# Designing a minibinder for a Paraburkholderia HEPN domain-containing protein

The target is a HEPN domain-containing protein from Paraburkholderia.

Target sequence: MEKADGSRIDISRGYLHDARSEELSSSTRLSCAWEAMYFCCCEFAAGRGFGLDGLEHPDANVVGKLLRALSLSADESGLVEALFRWSSCRHSLLPEPCSIEEACAVAEHVLSQTVALLAPMKTRTM

Starting binder sequence: SPPLSKEQREAKEEVVELLKRDYPDDADDILARVRKNSAIFHLIVNLGMGAHRIGGRSERAKQLLKDAIEEVLSL

Here is the predicted structure of the unmutated complex.
């Protein structure tokens, strides 16, 4: 039902911009960095035909599938998973898993790799 | 700084309506302060876009909105 039309990537870029905004609190900026990657996961799921099934967030299986499809280092993949767990907690009092600089760097890398991963499939499908 | 797209305007309007519904005593003050802070304004637009795109309201998007509102109210 949902399709990979690039609009989630545009939303991801907007969140990455927010994550870099020095006027926002550090927890809001970290949450924005995760939201940028969350929408990459949603676009990946749509591009590969996984149903989101009304989930508010991609489940750990979809995050894991994205990480295996990307070319991230072990340290980068660990940050993505840490941000996923941190953002999934109902208590925003958990320790922040990394610096804002680290979160923004990995989010940008995830975004650029997701775009590259999905662009050839859209071009080739017709 | 760039003009909002049609989708962004509609998403912003959804957040404005949510503020008036869920924060009726503070909505005008919040909106006035949001207009003075472009970073919070941009975040509000993104929250609306995200909620619109996934067809519902995620708990994370709700928490980001609440955090942004608390930042505005603390000023």

All structures and binding outcomes here are computed predictions, and none comes from an assay.

## Step 1. Leu43 to Gly

Q: Leu43, in the binder's third helix, rests against target Asp18. What does mutating it to Gly do to binding?

A: It greatly weakens predicted binding, and no reliable complex emerges. Glycine probably sacrifices both nonpolar contact and helix stability. The starting design remains the parent sequence, on which the next mutation is made.

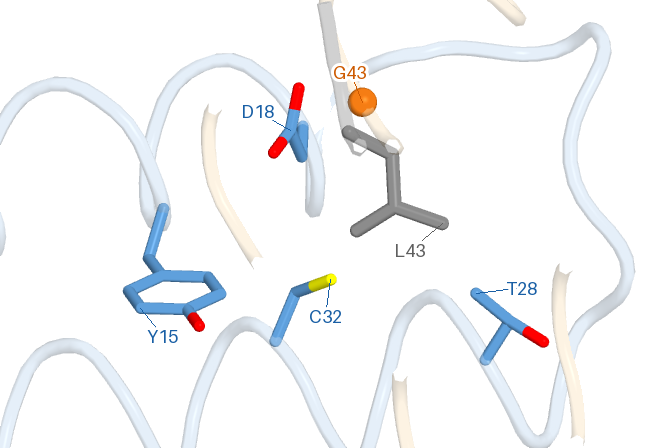
Leu43 to Gly, overlaid on the parent's pose, with the old side chain gray, the new residue orange, and target Tyr15, Asp18, Thr28 and Cys32 blue. Here and below, any dashes link polar atoms that lie close in one sampled model; the text counts only contacts that most of the models share.

## Step 2. Leu43 to Asn

Q: With Asn replacing the same leucine beside target Asp18, does the variant bind less well than the parent sequence?

A: Yes, far less well in the prediction, again without a dependable pose. Asparagine is near leucine in size, so its polarity or weak helix preference may be responsible. Leu43 stays.

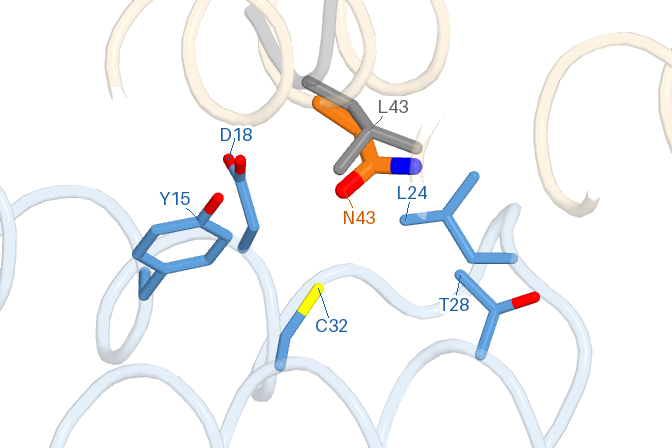
Leu43 to Asn, with target Tyr15, Asp18, Leu24, Thr28 and Cys32.

## Step 3. Glu59 to Ala

Q: Glu59, in the binder's fourth helix, only grazes target Glu56. Is Glu59 to Ala a gain, a loss or neutral?

A: Neutral, as modelled, and it is not kept. Alanine also just brushes Glu56, suggesting a peripheral position. Binder Arg60 loses a hydrogen bond to the backbone of target Ser87.

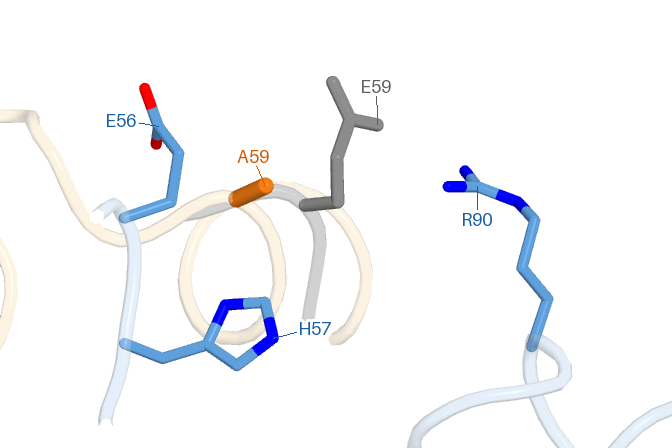
Glu59 to Ala, with target Glu56, His57 and Arg90.

## Step 4. Ala39 to Leu

Q: Binder Ala39, in helix 3, sits against target Glu23. Does Ala39 to Leu cost us anything?

A: Yes, predicted binding falls sharply, and the binder's placement becomes uncertain. There may be too little room for leucine. Ala39 stays.

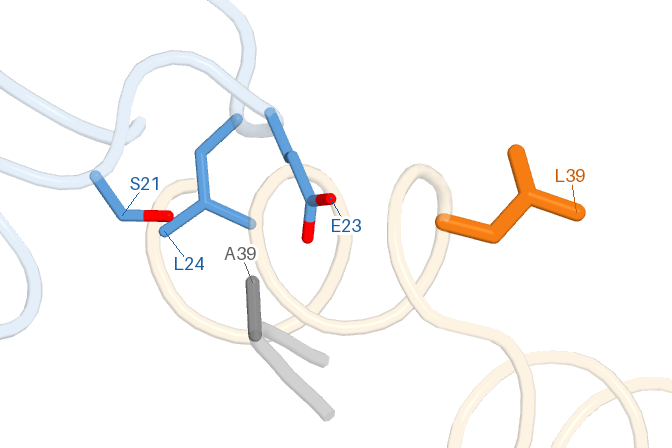
Ala39 to Leu, overlaid on the parent's pose, with target Ser21, Glu23 and Leu24.

## Step 5. Asp67 to Asn

Q: Binder Asp67, in helix 4, has no lasting contact with the target. What is the predicted binding consequence of Asp67 to Asn?

A: None. Asparagine makes no consistent contact either, so the charge seems dispensable. Binder Arg60 again loses its bond to the target's Ser87 backbone. The parent sequence stands.

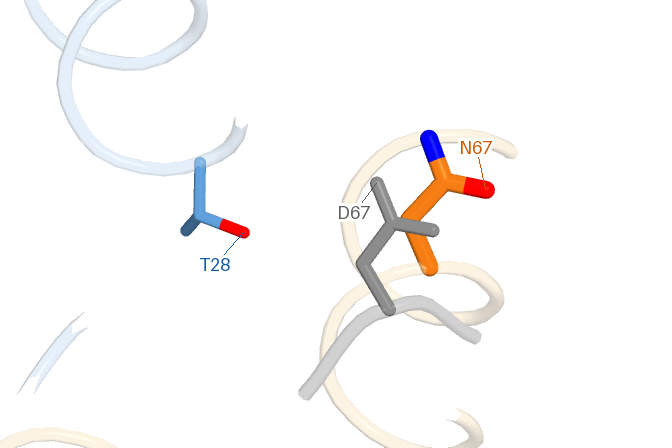
Asp67 to Asn, with target Thr28.

## Step 6. Glu59 to Asp

Q: Would shortening binder Glu59, which skims target Glu56, to Asp disrupt binding?

A: No, modelled binding looks undisturbed. The aspartate lies near the like-charged Glu56. Binder Arg60 trades its bond to the target's Ser87 backbone for contact with target Tyr38, and binder Glu71 settles against target Ser25. These small changes may cancel, and the mutation is set aside.

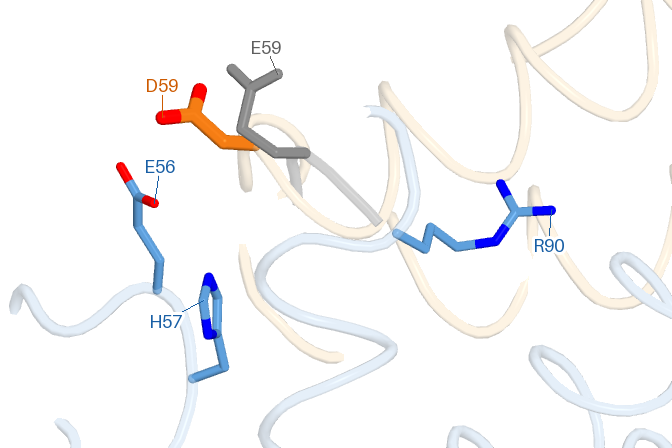
Glu59 to Asp, with target Glu56, His57 and Arg90.

## Step 7. Asn46 to Ser

Q: Binder Asn46, in helix 3, lies against target Gly14 and Tyr15 and hydrogen-bonds to both, as well as to Asp18. What does Asn46 to Ser do to binding?

A: It strengthens predicted binding and enters the parent sequence. Serine still touches Tyr15 and bonds to Asp18. The backbone of binder Leu43 now also bonds to Asp18, and binder Arg60 gains a salt bridge with target Asp59. A smaller side chain may let the helix sit closer.

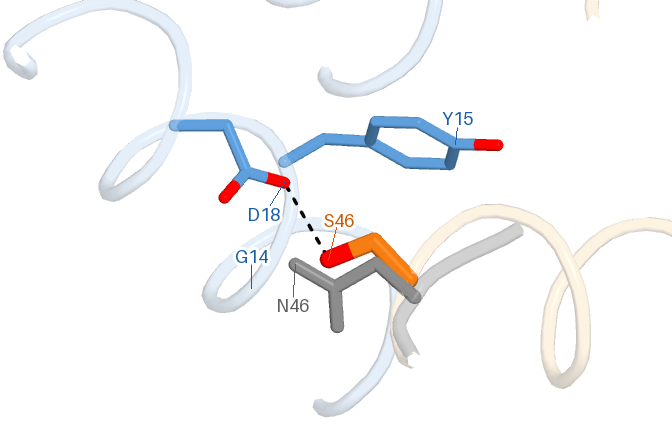
Asn46 to Ser, with target Gly14, Tyr15 and Asp18.

## Step 8. Ala39 to Asp

Q: Binder Ala39 now touches target Glu23 and Leu24. Does the Ala39 to Asp variant bind less well than the parent sequence?

A: Yes, it is predicted to bind far less well, with no trustworthy pose, and is dropped. Repulsion from Glu23 may contribute, but leucine also fails here, suggesting a need for a small side chain.

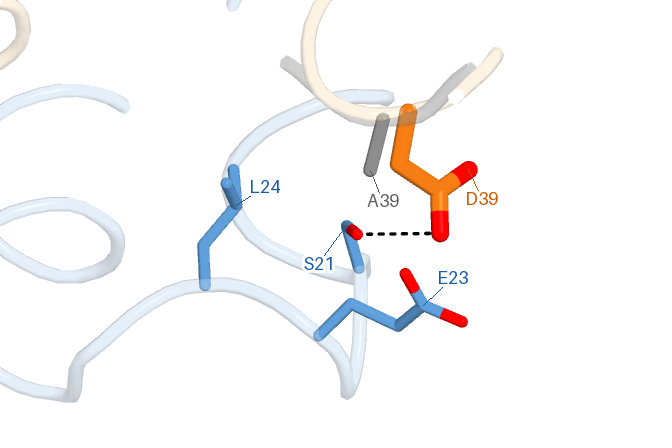
Ala39 to Asp, with target Ser21, Glu23 and Leu24.

## Step 9. Lys12 to Leu

Q: Binder Lys12, in helix 1, makes no stable contact with the target. Is Lys12 to Leu a gain, a loss or neutral?

A: A predicted gain, and it is carried forward. Leucine does not engage the target either, so contacts do not explain the result. It might stabilize the binder's own fold.

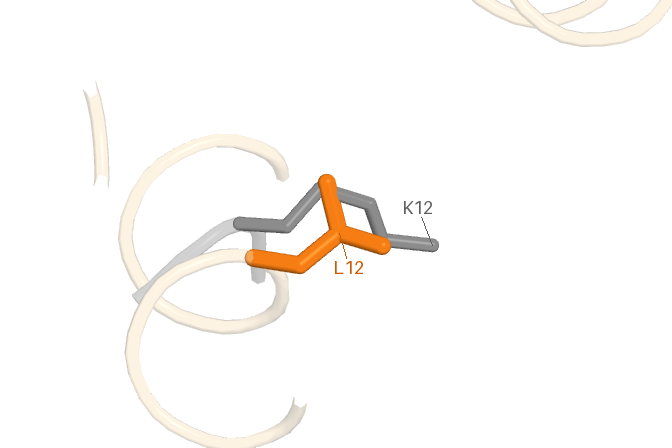
Lys12 to Leu, with no target residue near enough to draw.

## Step 10. Leu64 to Arg

Q: Binder Leu64, in helix 4, leans on target Ser31 and Glu35. Does Leu64 to Arg cost us anything?

A: No, computed binding holds. Arginine forms a salt bridge with Glu35 and a hydrogen bond to target Ser87. However, it approaches the target's positive Arg90, and binder Arg60 loses its bridge to target Asp59, plausibly offsetting the gains. Leu64 stays.

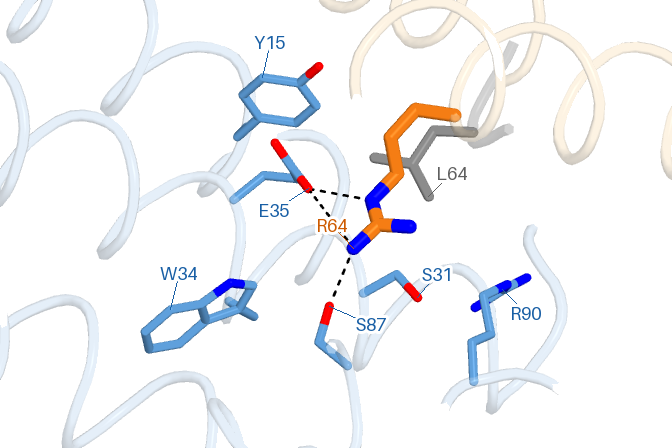
Leu64 to Arg, with target Ser31, Glu35, Ser87 and Arg90 among its neighbors.

## Step 11. Glu71 to Asn

Q: Binder Glu71, in helix 4, hydrogen-bonds to target Thr28 and the backbone of target Ser25. What is the predicted consequence of Glu71 to Asn?

A: Decline, and a steep one. The binder shifts, with asparagine touching target Ile11 and bonding to target Tyr15. Binder Leu43 loses its bond to target Asp18 and its contact with Thr28, and the bridge from binder Arg60 to target Asp59 breaks. Glutamate's reach and charge probably anchor the pose, and it stays.

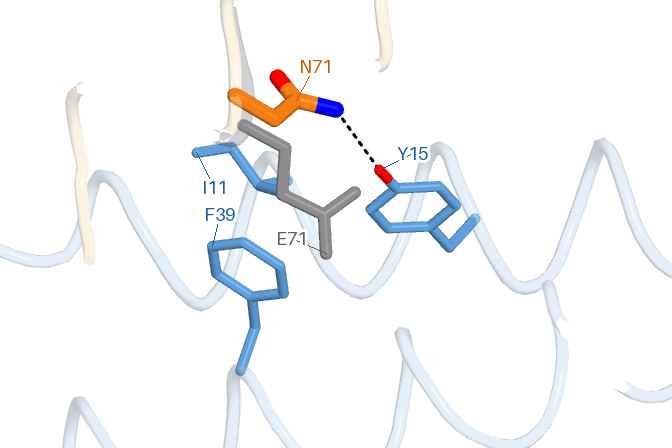
Glu71 to Asn, with the parent overlaid on the new pose beside target Ile11, Tyr15 and Phe39.

## Step 12. Ser46 to Asn

Q: Binder Ser46 currently touches target Tyr15 and bonds to the target's Asp18 and Gly14 backbone. Would reverting Ser46 to Asn disrupt binding?

A: Yes, predicted binding suffers, so serine stays. Asparagine hydrogen-bonds to all three residues, but the backbone of binder Leu43 loses its bond to Asp18. This fits the idea that the larger residue holds the helix away.

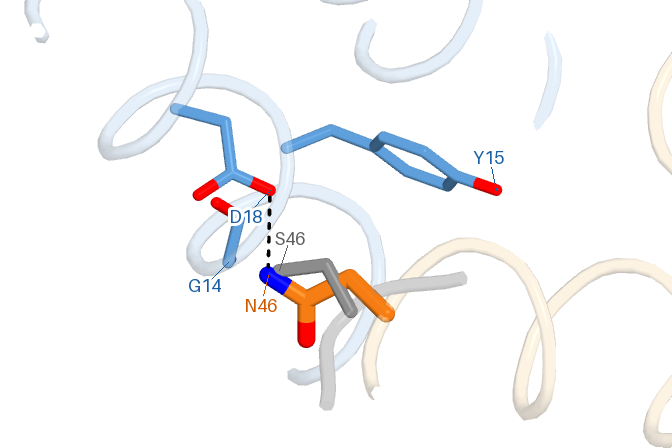
Ser46 to Asn, with target Gly14, Tyr15 and Asp18.

## Step 13. Ile54 to Glu

Q: Binder Ile54, in helix 3, rests on target Phe39. What does Ile54 to Glu do to binding?

A: It strengthens computed binding and joins the parent sequence. Glutamate lies against target Tyr38 and Phe39 and hydrogen-bonds to Tyr38, although binder Arg60 loses its bridge to target Asp59. Its carbon stem likely preserves packing while its tip adds a polar contact.

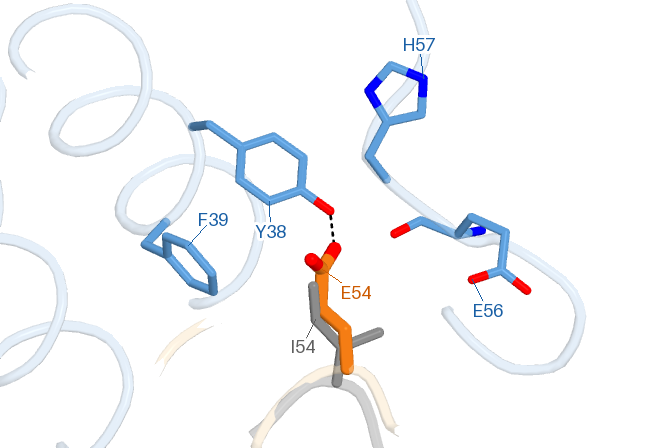
Ile54 to Glu, with target Tyr38, Phe39, Glu56 and His57.

## Step 14. Ser46 to Asn

Q: In this parent sequence, Ser46 touches target Tyr15 and bonds to target Asp18. Does the Ser46 to Asn variant bind less well in this setting?

A: Yes, the prediction is weaker, and Ser46 remains. Asparagine recovers its original contacts, but binder Leu43 again loses its backbone bond to Asp18. Binder Glu54 also leaves target Tyr38 for a salt bridge with target Arg8. The repeat supports a preference for a compact residue here.

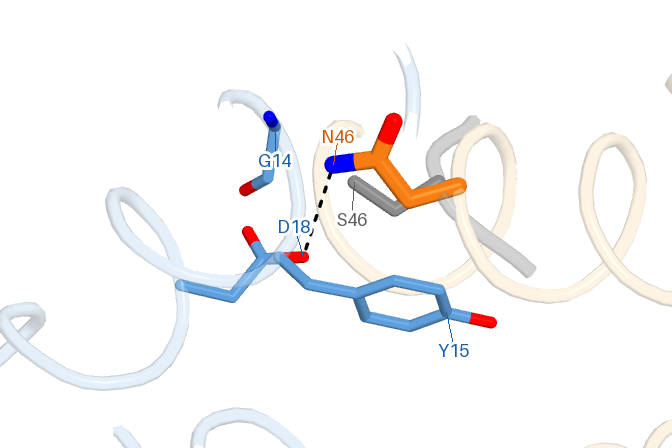
Ser46 to Asn, beside target Gly14, Tyr15 and Asp18.

## Step 15. Leu43 to Ala

Q: Binder Leu43 now contacts target Asp18, Leu24 and Thr28, with its backbone bonded to Asp18. Is Leu43 to Ala a gain, a loss or neutral?

A: Neutral in the prediction, so Leu43 stays. The pose shifts, and alanine touches only Leu24. Binder Met49 leaves target Ile11 and binder Glu54 loses its bond to target Tyr38, but new contacts, including a hydrogen bond from binder Asn37 to target Glu23, may compensate. Unlike glycine and asparagine, alanine offers a nonpolar, helix-favoring side chain, which may matter more than size.

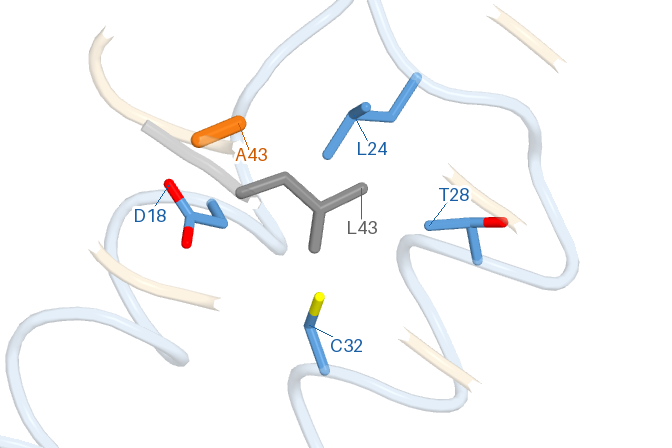
Leu43 to Ala, with target Asp18, Leu24, Thr28 and Cys32.

## Step 16. Arg60 to Ser

Q: Binder Arg60, in helix 4, lies along target Glu35 and Tyr38, forming a salt bridge with the first and a hydrogen bond with the second. Does Arg60 to Ser cost us anything?

A: No cost is predicted. Serine hydrogen-bonds to Glu35, though binder Leu64 loses contact with it. Binder Ser58 meets Tyr38, which binder Glu54 leaves for target Arg8 and Cys42. The rearrangement seems to balance out, and the parent sequence keeps Arg60.

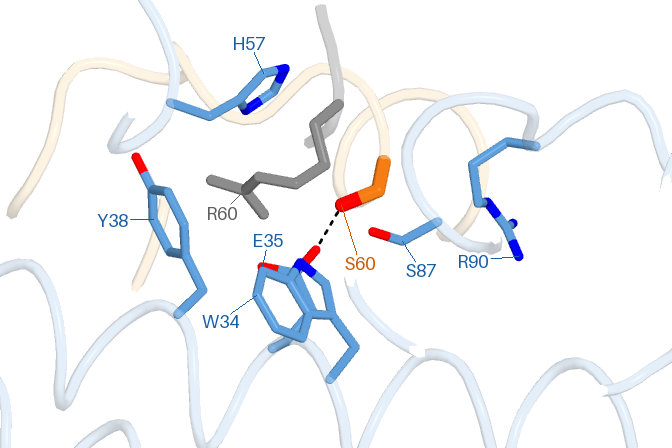
Arg60 to Ser, with target residues including Trp34, Glu35 and Tyr38.

## Step 17. Ile40 to Phe

Q: Binder Ile40, in helix 3, makes only glancing contact with target Leu24. What is the predicted consequence of Ile40 to Phe?

A: Improvement, and the mutation is kept. Phenylalanine presses against Leu24, and binder Glu71 adds packing against target Ser25. The larger ring probably covers nonpolar surface that isoleucine hardly reaches.

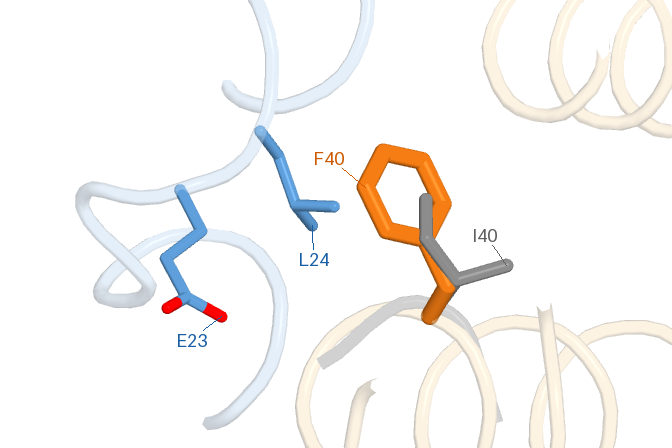
Ile40 to Phe, with target Glu23 and Leu24.

## What this target wants from a binder

The best design combines Lys12 to Leu, Ile40 to Phe, Asn46 to Ser and Ile54 to Glu, and is predicted to bind far better than the starting design.

Final sequence: SPPLSKEQREALEEVVELLKRDYPDDADDILARVRKNSAFFHLIVSLGMGAHREGGRSERAKQLLKDAIEEVLSL

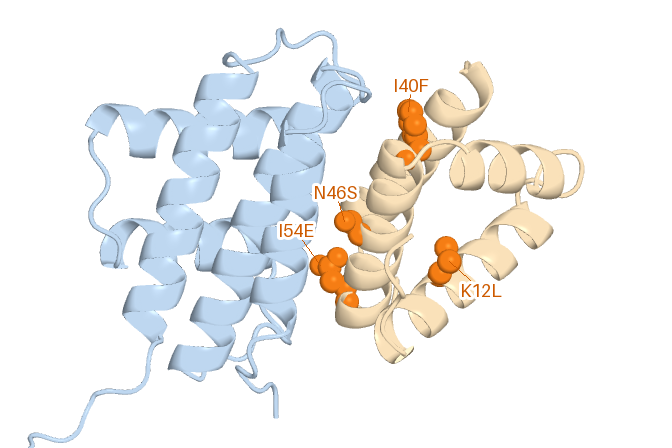
The final complex, with the target pale blue, the binder pale orange and the mutated side chains as orange spheres.

Binder helices 3 and 4 carry the modelled interface. Near target Glu23 and Leu24, the predictions favor a small alanine at binder position 39 and an aromatic ring at 40. Around target Asp18, they favor a nonpolar helix former at binder position 43 and a compact hydrogen-bonding serine at 46. Glutamate suits binder position 54, against target Tyr38 and Phe39, and position 71, where it reaches target Ser25 and Thr28. Off the interface, leucine is preferred to lysine at binder position 12.

Binder His42, Leu47, Met49 and Arg53 also line the interface, meeting target Asp18, Tyr15, Ile11 and Asp5 respectively, but no step tests them. Binder positions 60 and 64, both facing target Glu35, tolerate the mutations tried, as do the peripheral 59 and 67.

In the binder, the predictions argue against bulk or negative charge at 39, glycine or asparagine at 43, and asparagine at 46 or 71.